Ribosomal protein bS18-alanine N-acetyltransferase, here from Synechococcales, is an enzyme that acetylates the first residue of a ribosomal protein. The site studied on it poses a mixed chemical problem. Two strands, around Val71 and Glu105, offer backbone groups that want hydrogen-bonding partners. Beside them lie greasy side chains such as Leu24 and Leu27, aromatic ones such as Tyr117 and Tyr132, and charges of both signs, including Arg78, Arg79 and Glu105. A binder has to satisfy all of these at once.

The target sequence: MVTGPAPLSLSDLAACLQLDQQALGGLWTESQWRTELQEASRPGVGLWQGEALVAMACGWLILDELHITVVAVDPQWRRLGLGQQVLAALLAEARGRAASRATLEVATGNGAARGLYARFGFRDAGIRRGYYRSGEDALIQWLDLRT

The binder is a nanobody, numbered sequentially along its chain. Its long third loop, CDR3, lies along the strands, while CDR1 and CDR2 reach the loops and helix nearby.

The starting binder, which is the first template: QVQLQESGGGLVQAGGSLTLSCAVSGLISSLDNMGWFRQAPGKEREFVAAIDLDVGSTYYTDSVKGRFTISRDNAKNTVFLQMNSLKPEDTAVYYCAARGGVLVVRDPHFQPYNYWGQGTQVTVSS

A model of the two together, with the target as the first chain:
């Protein structure tokens, strides 16, 4: 049974590193993850299967904006709505902390993720050409969090 | 675990056509997107095309739009790149790549693909 969403904290460091490896190939070092998990302005939420972290969403609160930095799902747990659940929870956390907007970057070729963000109401705001090391462009999107 | 193997590269005259194939083995259900990349001698690897394995939506870099078509078979175990109207500038090693579970990453040093093939050479003579 998948449990959560729940706030991520420093006690979840090992689980974040594991999911980072499985889904992202080792995006951030242990030191970088410690910073992400310790900073009050960097909220994170996760979904759990037992003691395993199976999805996470993280962002930075800067003034009234949530800058989403990571949304990842364990590849073995995809197509169960977990990405939608963690994103919804992160956005709710940001709304509760008076954020008025959220932004993310998504690889232009990631059709599944772009479809998900369209359902949340994210709108295109620009393209960063060659943004990723793979050479793929990033599509920049914004969401208005105000009712 | 996922493994990718490209085939179909070769030498072709300008204006000609080739079809590249990428055979996928292993845990295919963990993948949501596949793509093609290329690297010309002395240049950085660049994105060519991508396909969503569930919906089939596609995306292309501008320099190949209208000339190249990415597609997949019904079993989702092979992805193709049909290359038409080839130019000498298309000469490169072409790589198949695959990913799953990555939705957002704000880091310019990240490359979003988990798995890569070894590449297949395409040479377009003038």
């Amino acid at each position: 049974m998948v449990t959560g969403p729940a706030p991520l904290s420093l006690s979840d460091l090992a689980a974040c590193l594991q999911l980072d490896q499985q889904a992202l190939g080792g995006l951030w070092t242990e030191s970088q993850w410690r910073t992400e998990l310790q900073e009050a302005s960097r909220p994170g939420v996760g979904l759990w299967q037992g003691e395993a972290l199976v999805a996470m969403a993280c962002g930075w609160l800067i003034l009234d904006e949530l800058h989403i930095t990571v949304v990842a799902v364990d590849p073995q747990w995809r197509r169960l709505g977990l990405g939608q659940q963690v994103l919804a929870a992160l956005l709710a956390e940001a709304r509760g902390r008076a954020a008025s907007r959220a932004t993310l970057e998504v690889a232009t070729g990631n059709g599944a993720a772009r479809g998900l963000y369209a359902r949340f109401g994210f709108r295109d705001a620009g393209i960063r050409r060659g943004y990723y090391r793979s050479g793929e462009d990033a599509l920049i999107q914004w969401l208005d969090l105000r009712t | 675990q996922v493994q990718l193997q490209e085939s179909g590269g070769g030498l072709v005259q300008a204006g000609g056509s080739l079809t590249l194939s990428c055979a996928v083995s292993g845990l295919i259900s963990s993948l949501d997107n596949m793509g093609w990349f290329r690297q010309a001698p002395g240049k950085e690897r660049e994105f060519v095309a991508a396909i969503d394995l569930d919906v089939g939506s596609t995306y292309y870099t501008d320099s190949v739009k209208g000339r190249f078509t990415i597609s997949r078979d019904n079993a989702k175990n092979t992805v193709f790149l049909q290359m038409n109207s080839l130019k000498p500038e298309d000469t490169a090693v072409y790589y198949c790549a695959a990913r799953g579970g990555v939705l957002v990453v704000r880091d310019p040093h990240f490359q979003p693909y988990n798995y890569w093939g070894q590449g297949t050479q395409v040479t377009v003579s003038s």

Structures and binding outcomes here are all computed by a prediction model; no assay has tested them.

## Gly101 in CDR3

Problem: Gly101 sits near the start of the CDR3 stretch that faces the target. Could you give your best estimate of whether tyrosine in place of Gly101 strengthens, weakens or preserves binding?

Solution: Weakens it greatly, by this estimate, so the template stays as it was. Gly101 exchanges backbone hydrogen bonds with the target's Val73. With tyrosine, the model settles on no reliable placement, so no new contacts can be described. A likely reason is size: glycine has no side chain, and tyrosine has a large one.

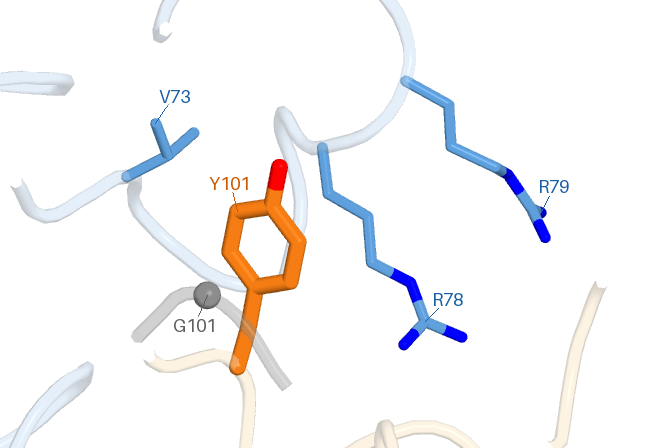
Close-up of tyrosine (orange) in place of Gly101 (gray), with the target's Val73, Arg78 and Arg79 in blue. Dashes in these pictures mark polar contacts in a single prediction; the text counts only contacts that most of the models share.

## Asn33, Asp54 and Arg106

Problem: This variant carries three edits: threonine in place of Asn33 in CDR1, serine in place of Asp54 in CDR2, and glutamine in place of Arg106 in CDR3. Is the set harmful or helpful to the complex?

Solution: Harmful, the model predicts, and the template is kept. In the template, Asp54 forms salt bridges with the target's Arg78 and Arg79, and Arg106 forms one with Glu105 while also bonding to His67. Asn33 makes only slight contact. The variant's interface is not placed reliably. Losing two charged side chains opposite charged partners may contribute, but the edits came together and none can be singled out.

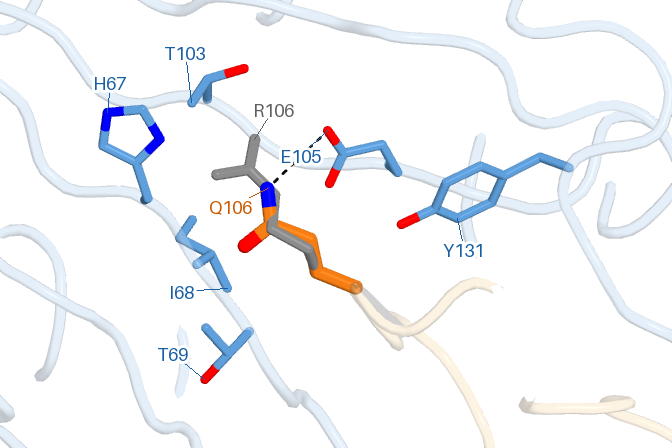
Close-up of glutamine in place of Arg106, with the target's His67, Thr69 and Glu105 among the residues drawn.

## Val104 in CDR3

Problem: Val104 lies mid-CDR3, alongside the target's strands. Is the variant with serine in place of Val104 predicted to strengthen or weaken binding?

Solution: Predicted to strengthen it, by a large margin; serine joins the template. Valine touches Ile68, Val70, Val71, Leu104 and Tyr117 of the target. Serine keeps the backbone pairing with Val71 but gives up several of those greasy contacts. In exchange, its side chain hydrogen-bonds to the backbone of Glu105 and to Tyr117. The gain probably reflects these polar partners, which valine's side chain cannot satisfy.

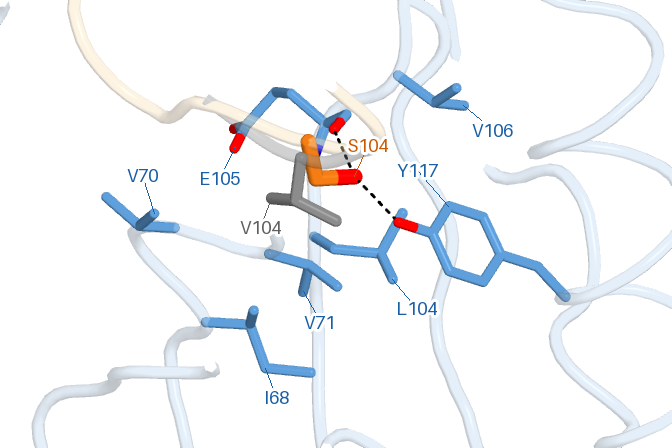
Close-up of serine in place of Val104, with the target's Val71, Glu105 and Tyr117 among the residues drawn.

## Phe110 in CDR3

Problem: Phe110 sits late in CDR3. Is the binder a worse one with isoleucine in place of Phe110 than the template is?

Solution: No, it is predicted to bind about the same, and the template keeps phenylalanine. Phe110 nestles among the target's Leu24, Leu27 and Tyr132, and its backbone pairs with Arg133. Isoleucine holds only the Leu27 contact. Neighboring Val105 and Arg106 pick up new contacts, which may offset the loss, and isoleucine is at least still hydrophobic.

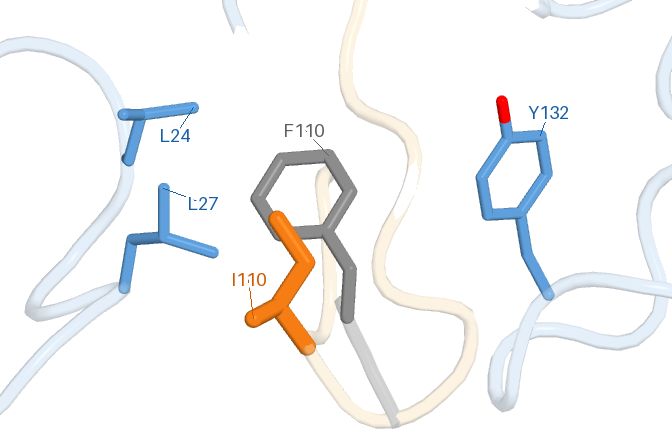
Close-up of isoleucine in place of Phe110, with the target's Leu24, Leu27 and Tyr132.

## Ser30, Asn33 and Phe110

Problem: Three edits arrive together: arginine in place of Ser30 and glycine in place of Asn33, both in CDR1, and tyrosine in place of Phe110 in CDR3. What is your best estimate: does binding strengthen, weaken or hold?

Solution: It strengthens, by this estimate, and all three edits enter the template. Ser30 touches only the target's Pro75; arginine reaches Gln76 as well. Asn33 has little contact to lose, and glycine makes none that lasts. Tyr110 keeps every contact Phe110 had. Arginine's longer side chain may help, but the variant does not show which edit matters.

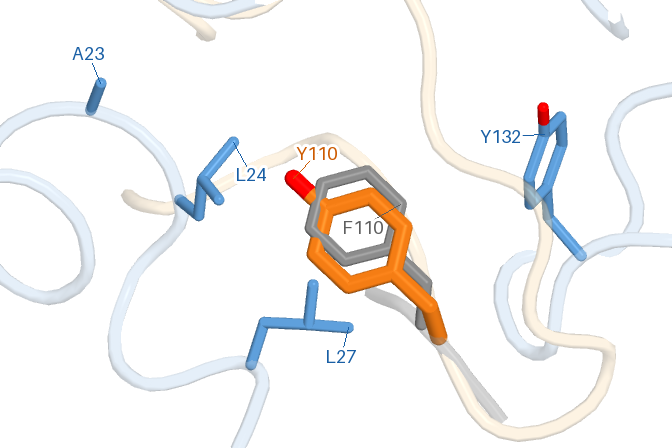
Close-up of tyrosine in place of Phe110, with the target's Ala23, Leu24, Leu27 and Tyr132.

## Asp107 in CDR3

Problem: Asp107 is in the CDR3 segment near the target's Leu27 and Trp28. Is asparagine in place of Asp107 harmful or helpful to the complex?

Solution: Helpful, the model predicts, and asparagine is carried forward. The old side chain hydrogen-bonds to Trp28, and that bond disappears. The contact with Leu27 and the backbone bond to Tyr131 both remain, while the binder's Tyr110 gains a bond to the backbone of Leu24. Perhaps an uncharged side chain sits more easily beside Leu27, though the contacts explain the gain only in part.

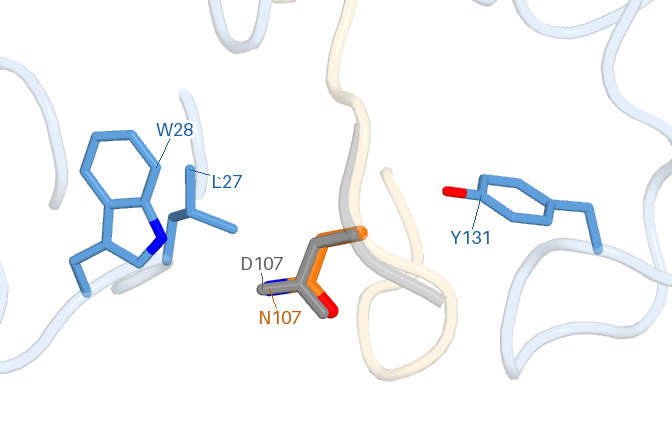
Close-up of asparagine in place of Asp107, with the target's Leu27, Trp28 and Tyr131.

## Leu103 in CDR3

Problem: Leu103 points into the area around the target's Val71 and Ala113. Is the variant with valine in place of Leu103 predicted to strengthen or weaken binding?

Solution: Predicted to weaken it greatly; leucine stays in the template. Leu103 touches Val71, Ala72, Val73 and Ala113. Valine keeps the backbone pairing with Val71 and gains contact with Tyr117, but no longer reaches Ala72 or Val73. The likely reason is size: valine is smaller and fills less of this greasy surface.

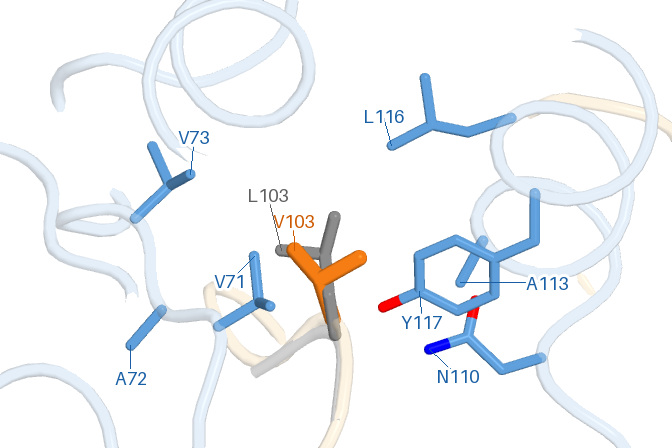
Close-up of valine in place of Leu103, with the target's Val71, Ala72, Val73 and Ala113 among the residues drawn.

## Asp52 in CDR2, first edit

Problem: Asp52 faces the start of a target helix at Gly111 and Ala112. Does serine in place of Asp52 make a worse binder than the template?

Solution: Yes, it is predicted to bind far worse, and the template is unchanged. The side chain of Asp52 hydrogen-bonds to the backbone of Gly111 and Ala112. Serine makes no such bond and only grazes Ala112. Some neighbors gain contacts, but Val55 loses its own with both residues. Serine is shorter and uncharged, and either difference could account for the loss.

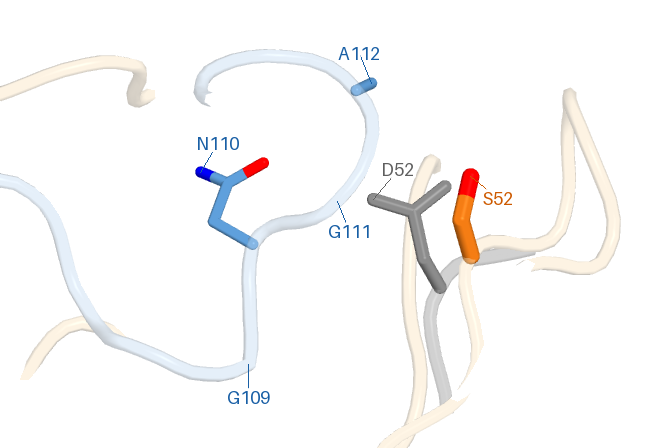
Close-up of serine in place of Asp52, with the target's Gly109, Asn110, Gly111 and Ala112.

## Asp52 in CDR2, second edit

Problem: Asparagine in place of Asp52 keeps nearly the same size and shape but removes the charge. What is your best estimate of its effect on binding?

Solution: It weakens binding, by this estimate, so Asp52 remains. The hydrogen bonds to the backbone of Gly111 and Ala112 vanish again, leaving slight contact. Because size hardly changes here, the negative charge itself seems to matter.

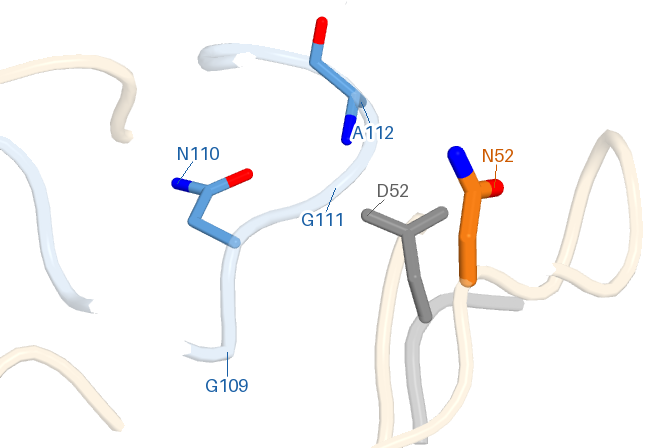
Close-up of asparagine in place of Asp52, with the target's Gly109, Asn110, Gly111 and Ala112.

## Asp54, Tyr59 and Pro112

Problem: This variant combines asparagine in place of Asp54 and valine in place of Tyr59, both in the CDR2 region, with glutamine in place of Pro112 in CDR3. Is the set harmful or helpful?

Solution: Neither; predicted binding is roughly unchanged, and the template stays. Asp54's salt bridges with Arg78 and Arg79 give way to a hydrogen bond with Arg78 and contact with Ala112. Val59 still touches Thr108 and adds Gly109. Gln112 trades Tyr132 for Ala107. Such replacement contacts may balance the losses, though individual effects could also be canceling out.

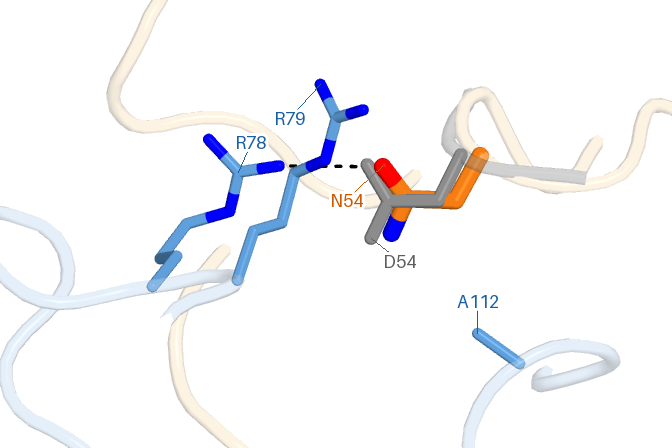
Close-up of asparagine in place of Asp54, with the target's Arg78, Arg79 and Ala112.

## Arg30, Ser104 and Asn107

Problem: Three positions return to their starting residues: serine in place of Arg30, valine in place of Ser104, and aspartate in place of Asn107. Is this variant predicted to strengthen or weaken binding?

Solution: Predicted to weaken it greatly; the template keeps all three residues. Ser30 loses the target's Gln76. Val104 regains its greasy contacts but gives up the side-chain bonds to Glu105 and Tyr117. Asp107 recovers its bond to Trp28. Losing serine's polar bonds is a plausible cause, in line with the earlier single edit there, but this variant cannot divide the blame.

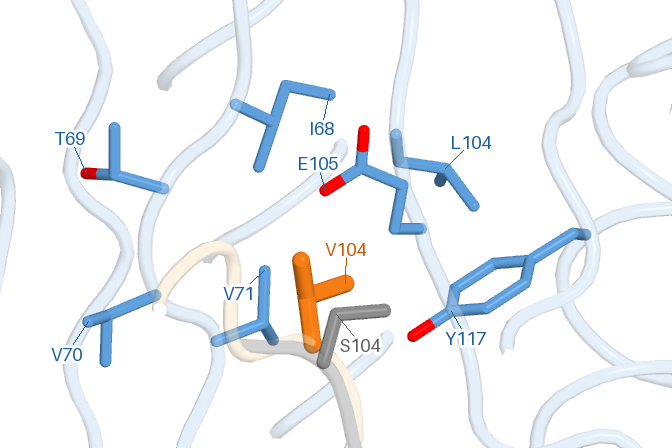
Close-up of valine in place of Ser104, with the target's Val71, Glu105 and Tyr117 among the residues drawn.

## Tyr110 in CDR3

Problem: Tyr110 rests among Leu24, Leu27 and Tyr132 of the target. Is the binder worse with arginine in place of Tyr110?

Solution: Yes, much worse in the prediction, and tyrosine stays. Arginine keeps the Leu27 contact and the backbone pairing with Arg133, and its side chain bonds to the backbone of Gly26. It loses Leu24 and Tyr132. A positive charge probably suits this largely greasy, aromatic pocket poorly.

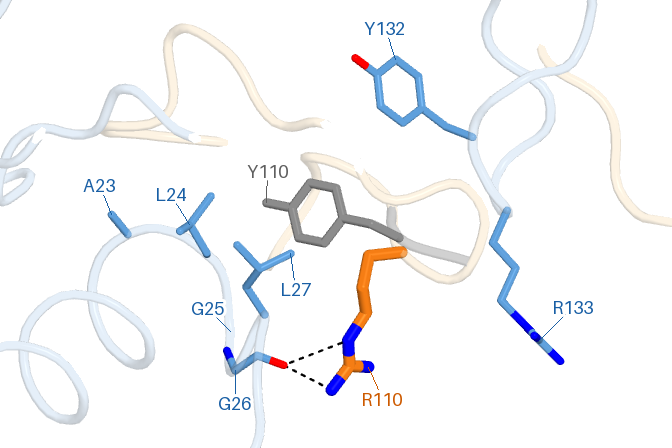
Close-up of arginine in place of Tyr110, with the target's Leu24, Gly26, Leu27 and Tyr132 among the residues drawn.

## Arg30, Asp54 and Gly101

Problem: The edits are tyrosine in place of Arg30, asparagine in place of Asp54, and alanine in place of Gly101. Would you estimate stronger, weaker or preserved binding?

Solution: Much weaker, by this estimate; the template is retained. Tyr30 keeps the contacts with Pro75 and Gln76. Asn54 replaces salt bridges with a hydrogen bond to Arg79. Ala101 loses the backbone pairing with Val73 and touches Arg78 instead. Even alanine's small side chain may be too much at position 101, but the edits are not separated.

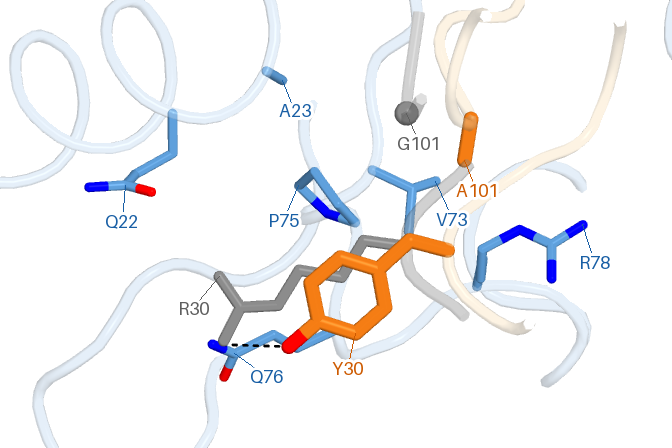
Close-up of tyrosine in place of Arg30 and alanine in place of Gly101, with the target's Val73, Pro75, Gln76 and Arg78 among the residues drawn.

## Val105 in CDR3

Problem: Val105 sits against the target's Leu27. Is threonine, similar in size but more polar, harmful or helpful in place of Val105?

Solution: Harmful, and strongly so in the prediction; valine stays. The listed contacts do not explain it: both residues touch Leu27 and make a backbone bond to Tyr132. Threonine's added polarity beside a greasy leucine is a possible reason.

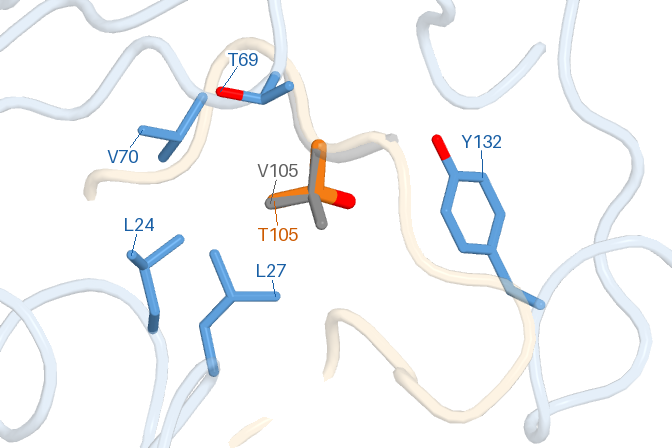
Close-up of threonine in place of Val105, with the target's Leu24, Leu27 and Tyr132 among the residues drawn.

## Val102 in CDR3

Problem: Val102 lies against the target's Leu24. Is the variant with leucine in place of Val102 predicted to strengthen or weaken binding?

Solution: Predicted to weaken it greatly, so the template keeps valine. Again the contacts look unchanged: Leu24 is touched and the backbone bond to Asn110 persists. Leucine is larger, and the space may be too tight for it, but the contacts alone do not show this.

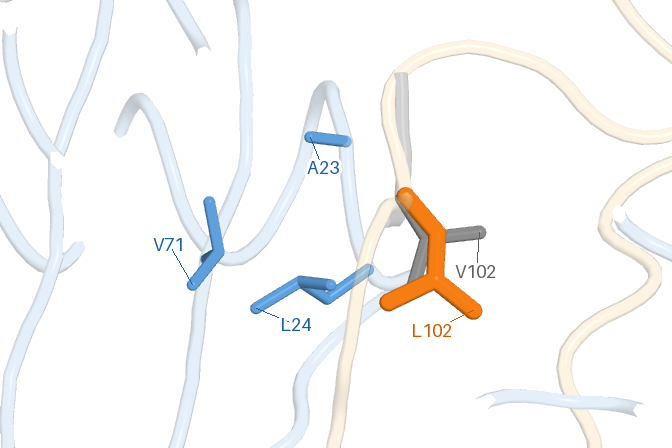
Close-up of leucine in place of Val102, with the target's Ala23, Leu24 and Val71.

## What this target wants

The best design overall is the template reached with asparagine at 107. It differs from the start by Arg30, Gly33, Ser104, Asn107 and Tyr110, and is predicted to bind far better than the start.

The final binder: QVQLQESGGGLVQAGGSLTLSCAVSGLISRLDGMGWFRQAPGKEREFVAAIDLDVGSTYYTDSVKGRFTISRDNAKNTVFLQMNSLKPEDTAVYYCAARGGVLSVRNPHYQPYNYWGQGTQVTVSS

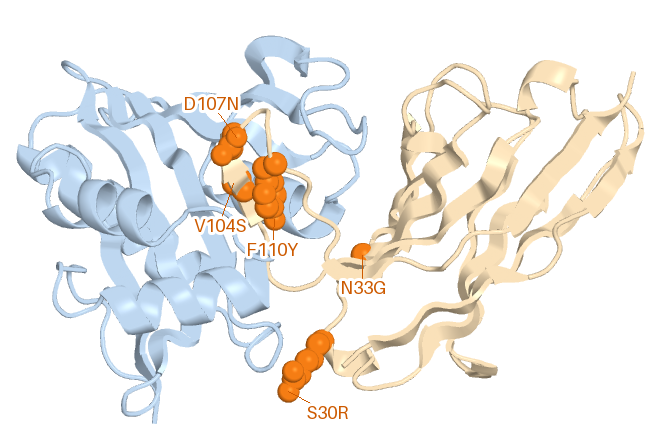
The whole final complex, target pale blue and binder pale orange, with the side chains that differ from the start as orange spheres.

The predictions favor a CDR3 that pairs with the target's strands and matches each neighbor closely. Position 101 favors glycine. Positions 102 and 105 favor valine, and 103 favors leucine; small changes in size or polarity there are predicted to be costly. Position 104 favors a small polar side chain that can bond to Glu105 and Tyr117. Position 107 favors neutral asparagine over aspartate. Position 110 favors a hydrophobic or aromatic side chain and should not carry a positive charge.

In CDR2, Asp52 needs its negative charge opposite Gly111 and Ala112. Asp54 looks more negotiable: asparagine is tolerated in one combination, though it also appears in a much weaker one. Arginine at 30 and glycine at 33 came in with a favorable set, so their separate value is unsettled. Arg106, with its salt bridge to Glu105, is sensible to keep, although its loss was never tested alone.